Side-chain replacements in a nanobody against a HicB-like antitoxin domain

The target was the HicB-like antitoxin of toxin-antitoxin system domain-containing protein from the Microgenomates group.

Target sequence: MRDMQTRVLDYRIIIEPEKQGKKTVYNAYCPTLGVADWGNSVEAVLKSIKDGIELAIESLVEDGKEVPVDNLKKGIVTTAQVKAPAGAKLTFA

Starting nanobody sequence: EVQLVESGGGLVQPGGSLRLSCAASGFTFRFYSMSWVRQAPGKGLEWVATINFNGANTDYVDSVKGRFTISRDNAKKSLYLQMNSLRAEDTAVYYCAAKPSISLGEPDPKSYRGQGTLVTVSS

A model of the two together, with the target as the first chain:
């Protein structure tokens, strides 16, 4: 029998600021579920992408599909410094 | 078949108002971020306003802030643009556009654009 209690799931969310003239828009992405959203603050985009993740999960359940879940205990988020070739045309987020 | 059908355009005097509508079919509307873009005569496309999949967040080009309001009704699969205090420079064909927000891992989710509705602001 299925567990009727609410379950709390964790998902990675990548948030990148984007300058649009004088203002900044925050683009958010959940890679595990393919959910993207945007907002005018980090708080706003976190709130809205959470709603998008919940809707994506609901849709998967309605379709009888498995729900992918992140394993945060085994993940590493880091950066690496690399050299760019001379003359590389660079675009910055 | 995917369709985005704009309506509500017309001729209006400066300072007037119009409300544009966009009826969507053939795709899961509530999974899409929606935008209005416009093209003035002899000009390129200009982004006007965007609304996220559930309507919680909106954004506007500076020239229309305070005059235009984007909204959506996911139950009716419809997008709207309320345009107030219209100016001659708002004259353009206005297009409804859809960009995927919830793709569920699909590798190539498609974007869509309608055929447009003409707004003319003239004395």
């Amino acid at each position: 029998m299925r567990d009727m209690q609410t379950r709390v799931l964790d998902y990675r969310i990548i948030i990148e600021p984007e300058k649009q003239g004088k203002k900044t828009v925050y683009n958010a992405y959940c890679p595990t579920l393919g959910v993207a959203d945007w907002g005018n603050s980090v708080e706003a985009v976190l709130k809205s992408i959470k709603d998008g993740i919940e809707l994506a999960i609901e849709s998967l359940v309605e379709d009888g599909k498995e729900v992918p879940v992140d394993n945060l205990k085994k993940g590493i988020v880091t950066t690496a410094q690399v050299k760019a070739p001379a003359g590389a045309k660079l675009t910055f987020a | 078949e995917v369709q985005l059908v704009e309506s509500g355009g017309g001729l209006v005097q400066p300072g007037g108002s119009l409300r544009l509508s966009c009826a969507a079919s053939g795709f899961t509307f509530r999974f899409y971020s929606m935008s209005w873009v416009r093209q003035a005569p002899g000009k390129g496309l200009e982004w006007v306003a965007t609304i996220n999949f559930n309507g919680a967040n909106t954004d506007y080009v500076d020239s229309v802030k305070g005059r235009f309001t984007i909204s959506r009704d996911n139950a009716k699969k419809s997008l709207y643009l309320q345009m107030n205090s219209l100016r001659a420079e708002d004259t353009a064909v206005y297009y409804c556009a859809a960009k995927p927000s919830i793709s569920l891992g699909e590798p190539d989710p498609k974007s869509y654009r309608g055929q447009g509705t003409l707004v003319t602001v003239s004395s």

Every structure and binding outcome here was predicted, with no experimental measurement behind it.

The first step, S101L in the nanobody's CDR3 (numbered sequentially along the chain), gave a large predicted loss against the starting design, which remained the baseline. S101 had hydrogen-bonded to the backbone of target A36 through both its main chain and its hydroxyl. Leucine removed the hydroxyl and added bulk, but the variant could not be placed reliably on the target, so the cause stayed uncertain.

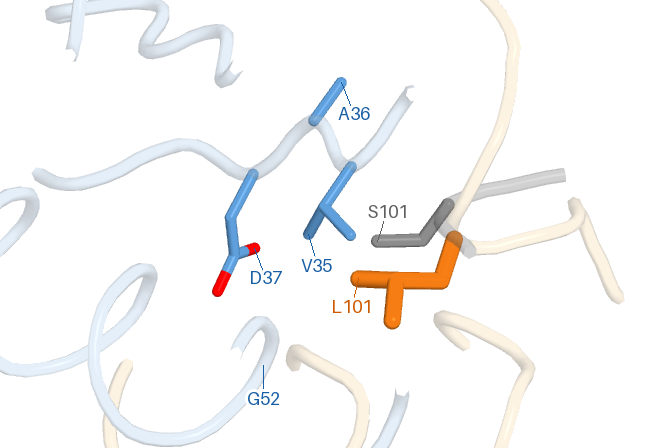
S101L near target V35, A36, D37 and G52, with the old side chain in gray, the new one in orange and target residues in blue. In every panel, a dashed line is a polar contact in that particular model; the description keeps to bonds found in a majority of the models.

Step 2, F53Y in CDR2, was computed to be unfavorable. F53 had rested against target D37, D51, G52 and L55. Tyrosine added hydrogen bonds to the backbone of target S48 and G52 but gave up D51 and L55, while binder Y60 lost its backbone bond to target K23. The new polar contacts apparently did not repay those losses.

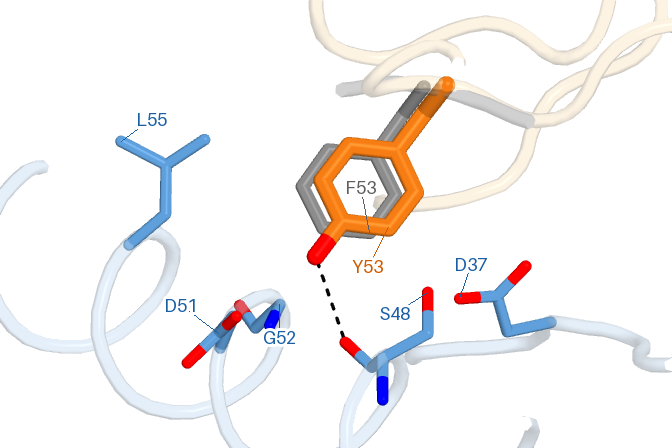
F53Y beside target D37, S48, D51, G52 and L55.

In step 3, D59Q+S101W+I102F was predicted to bind far worse. Binder D59 had formed a salt bridge with target K23, and I102 had nestled among target V35, G52, L55 and A56. No dependable complex emerged. Removing the charge or crowding CDR3 with two aromatic rings could each have been responsible.

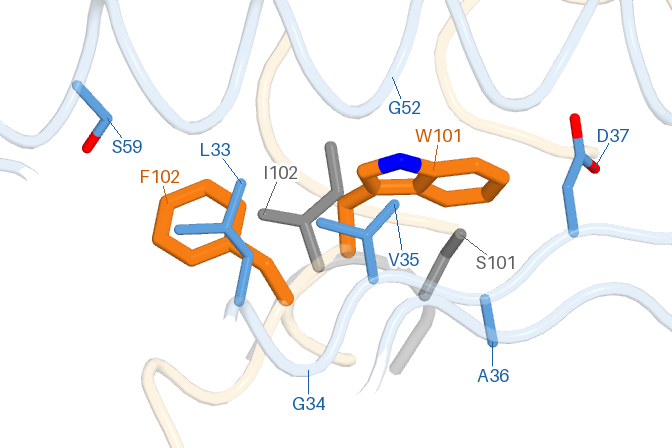
S101W and I102F with target L33 through D37, G52 and S59.

Step 4 combined P100Q+S101L+S103T for a predicted gain and became the baseline. L101 kept the main-chain bond to target A36 and now leaned on A36 and D37. T103 preserved both of serine's bonds to target G34, and Q100, like the proline, made no lasting contact. Elsewhere, binder R30 gained a salt bridge with target E62. Since S101L alone had been strongly unfavorable, one or both neighboring replacements may have helped the loop accommodate leucine.

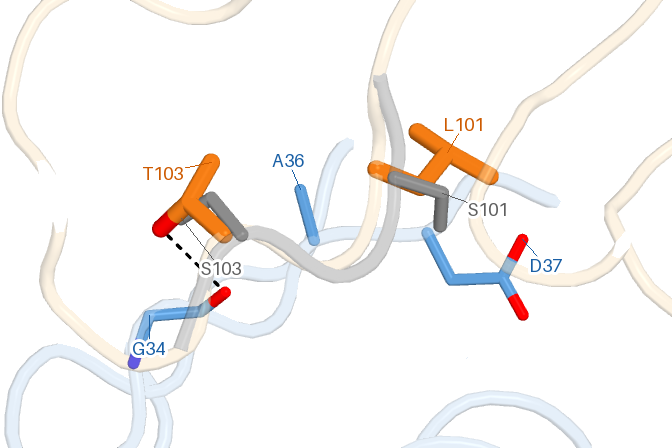
S101L and S103T alongside target G34, A36 and D37.

Step 5, R30Q in CDR1, left predicted binding essentially unchanged and was not kept. Glutamine retained the contact with target L55 and lost the salt bridge to E62, suggesting that this charge pair contributed little.

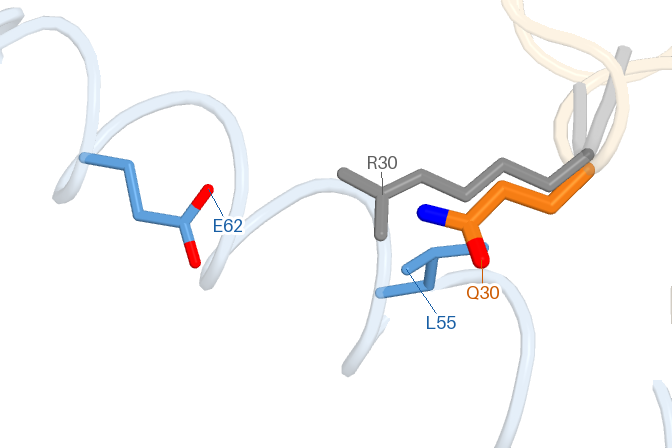
R30Q with target L55 and E62.

At step 6, F31N+I102T+L104M was expected to reduce affinity sharply. Binder F31 had touched target L55 and S59, I102 had covered the patch around target V35 and G52, and L104 had met target A56 and L60. The variant had no trustworthy bound arrangement. Making two of these nonpolar side chains polar was a plausible cause, though the effect of methionine could not be separated.

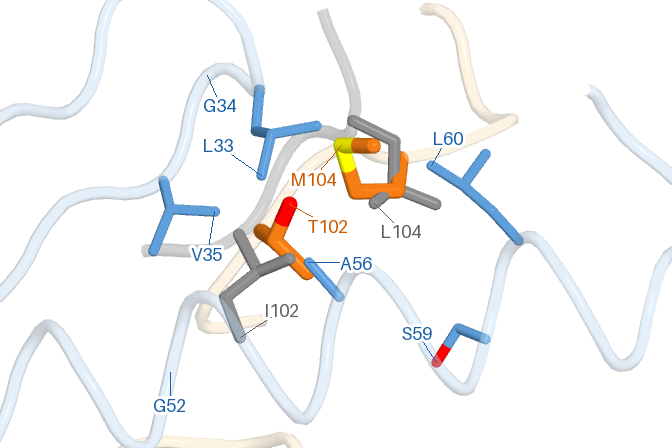
I102T and L104M among target L33, V35, G52, A56 and L60.

Step 7, F53L, was computed to be favorable and was carried forward. Leucine gave up the ring's contacts with target D51, G52 and L55, but stayed against D37 and bonded to it through its own backbone. Binder N52 gained hydrogen bonds to target S48 and the W38 backbone, while binder N57 lost its bond to that backbone and came against target G39. The salt bridge from binder R30 also disappeared. The smaller side chain probably let CDR2 settle more closely along the target strand.

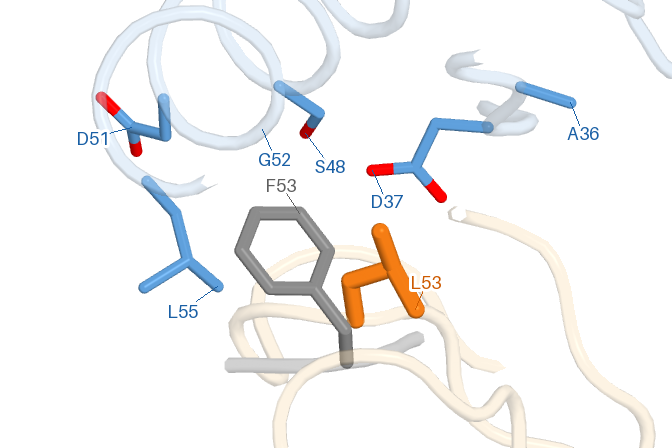
F53L near target A36, D37, S48, D51, G52 and L55.

Step 8 introduced I102W, a large predicted loss. Isoleucine had fitted between V35 on the target strand and G52 and L55 on the helix. With tryptophan, no reliable binding mode was found, most likely because the indole was too big for that space.

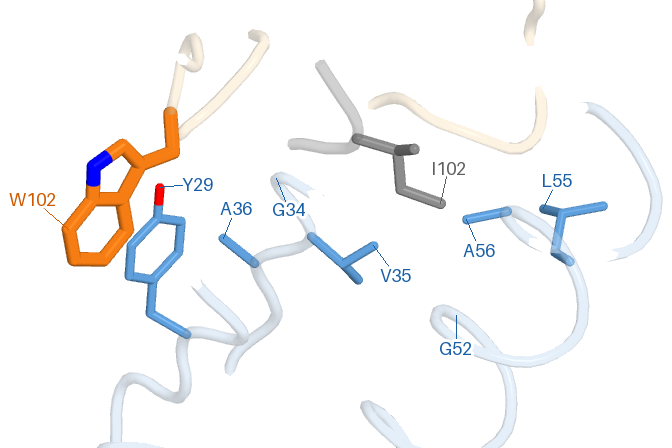
I102W laid onto the earlier design's pose, with target Y29, V35, G52, L55 and A56 among the residues drawn.

The ninth step, D59S+L101I+T103S, was predicted to bind much worse. In the baseline, D59 had contacted target K23 and W38, while L101 and T103 had bonded to target A36 and G34. The variant's placement was too uncertain to read contacts from. Loss of the salt bridge to K23 was one candidate, as in step 3, and altered branching next to the CDR3 backbone was another.

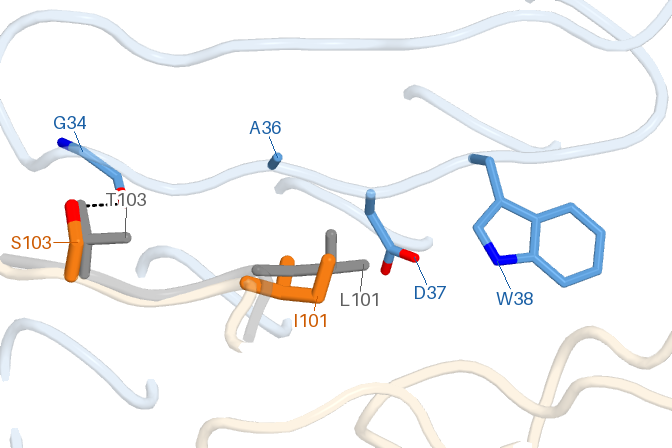
L101I and T103S beside target G34, A36, D37 and W38.

Step 10, N52S+N54D+T103A, was computed to be strongly unfavorable. All three original side chains had made hydrogen bonds: N52 to target D37, W38 and S48, N54 to target D51, and T103 to target G34. No convincing complex was obtained. Serine may have been too short, aspartate may have repelled target D51, and alanine had no hydroxyl to offer, but their shares were unresolved.

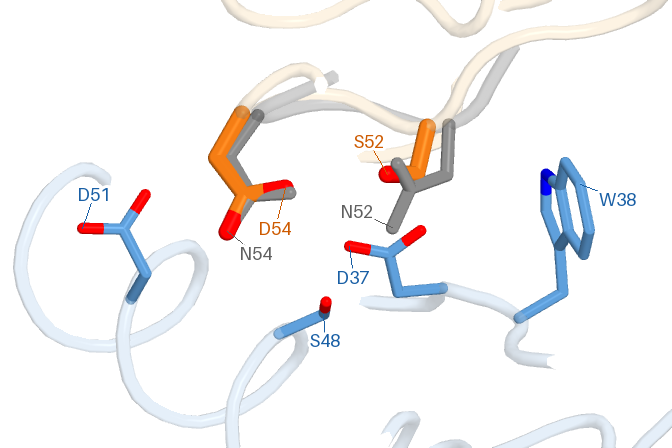
N52S and N54D with target D37, W38, S48 and D51.

In step 11, the CDR3 replacement D108E was predicted to be neutral, and the baseline stood. Neither acid engaged the target steadily. Binder L104 lost its contact with target L60 at no evident cost.

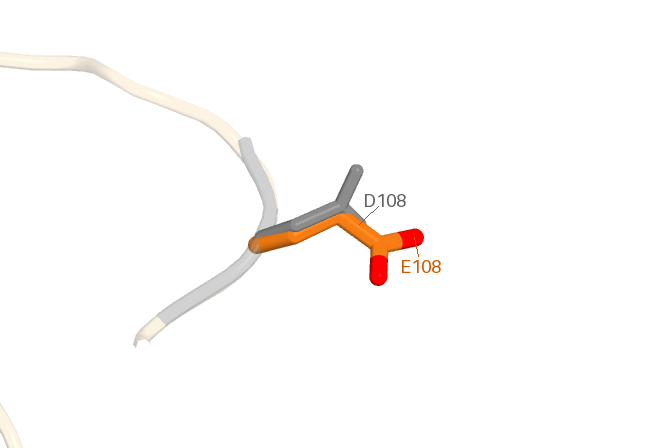
D108E, with no target residue close enough to be drawn.

Step 12, G105F in CDR3, was expected to reduce affinity. Glycine had only grazed target L33 and G34, whereas phenylalanine lay against target T32 and L33. The added contact did not explain the loss, though the loop may have needed glycine's backbone freedom.

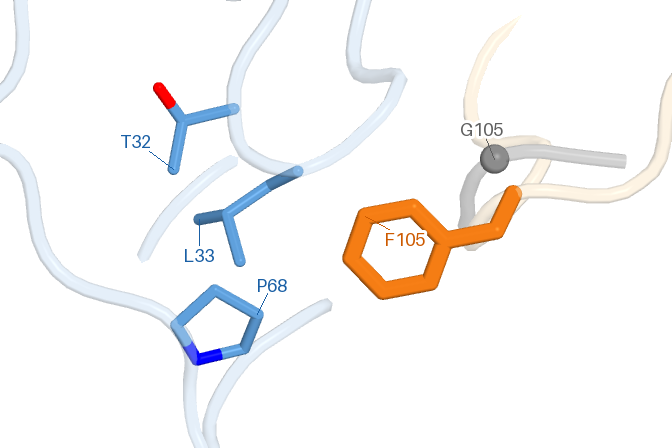
G105F near target T32, L33 and P68.

With F31K+N52H+L101F, step 13 brought a large predicted loss. The replacements put a charge where F31 had met target L55, a ring in the hydrogen-bond network of N52, and more bulk beside target A36. Any of these could have disrupted the fit, and the modelled complex was too doubtful to tell which.

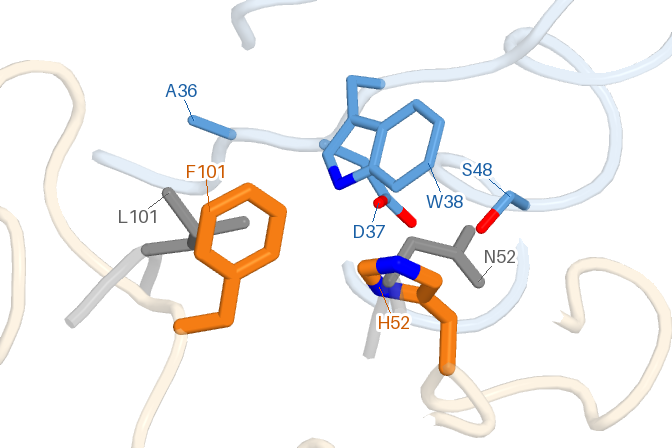
N52H and L101F with target A36, D37, W38 and S48.

Step 14, S33T+E106D+S111E, was predicted to bind better and became the baseline. T33 in CDR1 kept serine's hydrogen bond to target W38, and CDR3 positions 106 and 111 had no persistent target contact before or after. Binder F31 lost touch with target S59, as did binder L104 with target L60. These contacts did not account for the gain, and no single replacement could be credited.

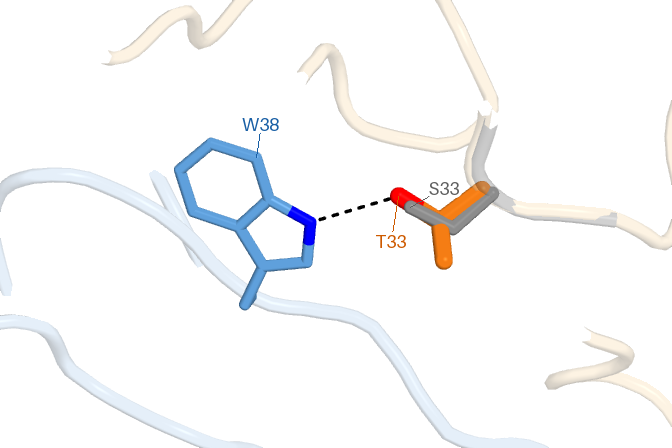
S33T beside target W38.

Step 15 made the reversion L101S, which was computed to be unfavorable. Serine kept both the main-chain bond and the contact with target A36, but its hydroxyl did not recover the bond seen in the starting design. Binder T33 lost its bond to target W38, although L104 regained target L60. In this setting, leucine seemed to help position the surrounding loops.

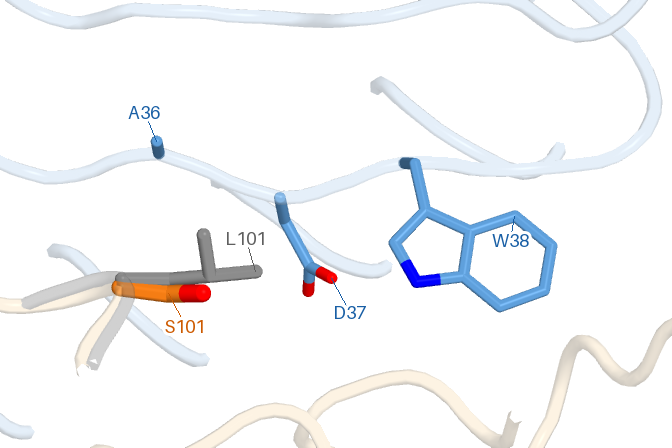
L101S next to target A36, D37 and W38.

Step 16, I51V in CDR2, made no appreciable difference to predicted affinity and was not adopted. Both residues only brushed target W38, so trimming a carbon changed little at the interface.

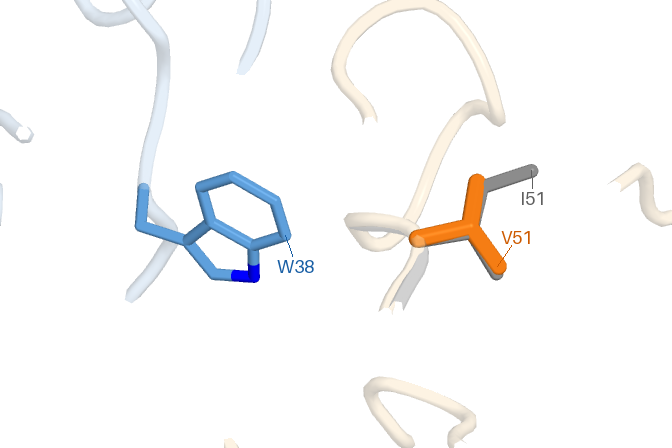
I51V with target W38.

The best design was the baseline from step 14, carrying S33T+F53L+P100Q+S101L+S103T+E106D+S111E. It was predicted to bind far better than the start, with a confidently modelled interface.

Final sequence: EVQLVESGGGLVQPGGSLRLSCAASGFTFRFYTMSWVRQAPGKGLEWVATINLNGANTDYVDSVKGRFTISRDNAKKSLYLQMNSLRAEDTAVYYCAAKQLITLGDPDPKEYRGQGTLVTVSS

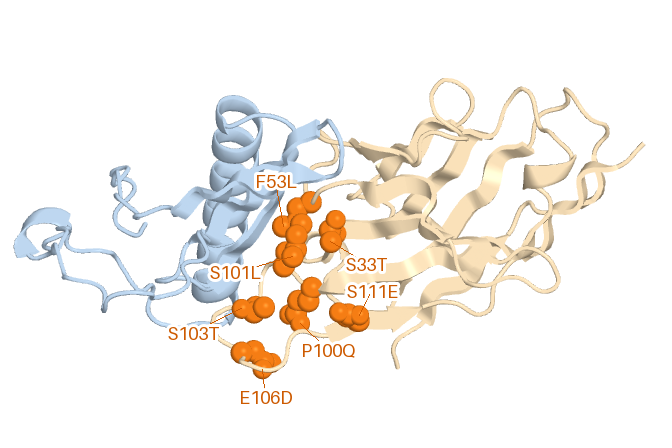
The final complex, with the target in pale blue, the binder in pale orange and side chains that differ from the start as orange spheres.

Overall, the predictions favored a binder that followed the target's G34 to G39 strand and covered the adjacent helix. In CDR3, binder residues 101, 103 and 104 made main-chain bonds to target A36 and G34. The favored side chains were a medium-sized aliphatic I102 between strand and helix, a hydroxyl-bearing T103, and a nonpolar L104 against target A56. Leucine was preferred to serine at 101 only in a background that included Q100 and T103.

In CDR2, the predictions favored leucine over either aromatic residue tried at 53, amid hydrogen bonds from N52, N54 and N57. The best design also retained an acidic D59 opposite target K23, a hydroxyl at 33 for target W38, and a hydrophobic F31 on target L55, although none of these roles was tested alone. The charge at binder position 30 appeared dispensable.

The replacements to avoid, by these predictions, were tryptophan at 102, phenylalanine at 105 and tyrosine at 53. Combinations that removed the charge at 59, replaced N52 or made position 31 polar also fared badly, with the caveat that each carried other changes.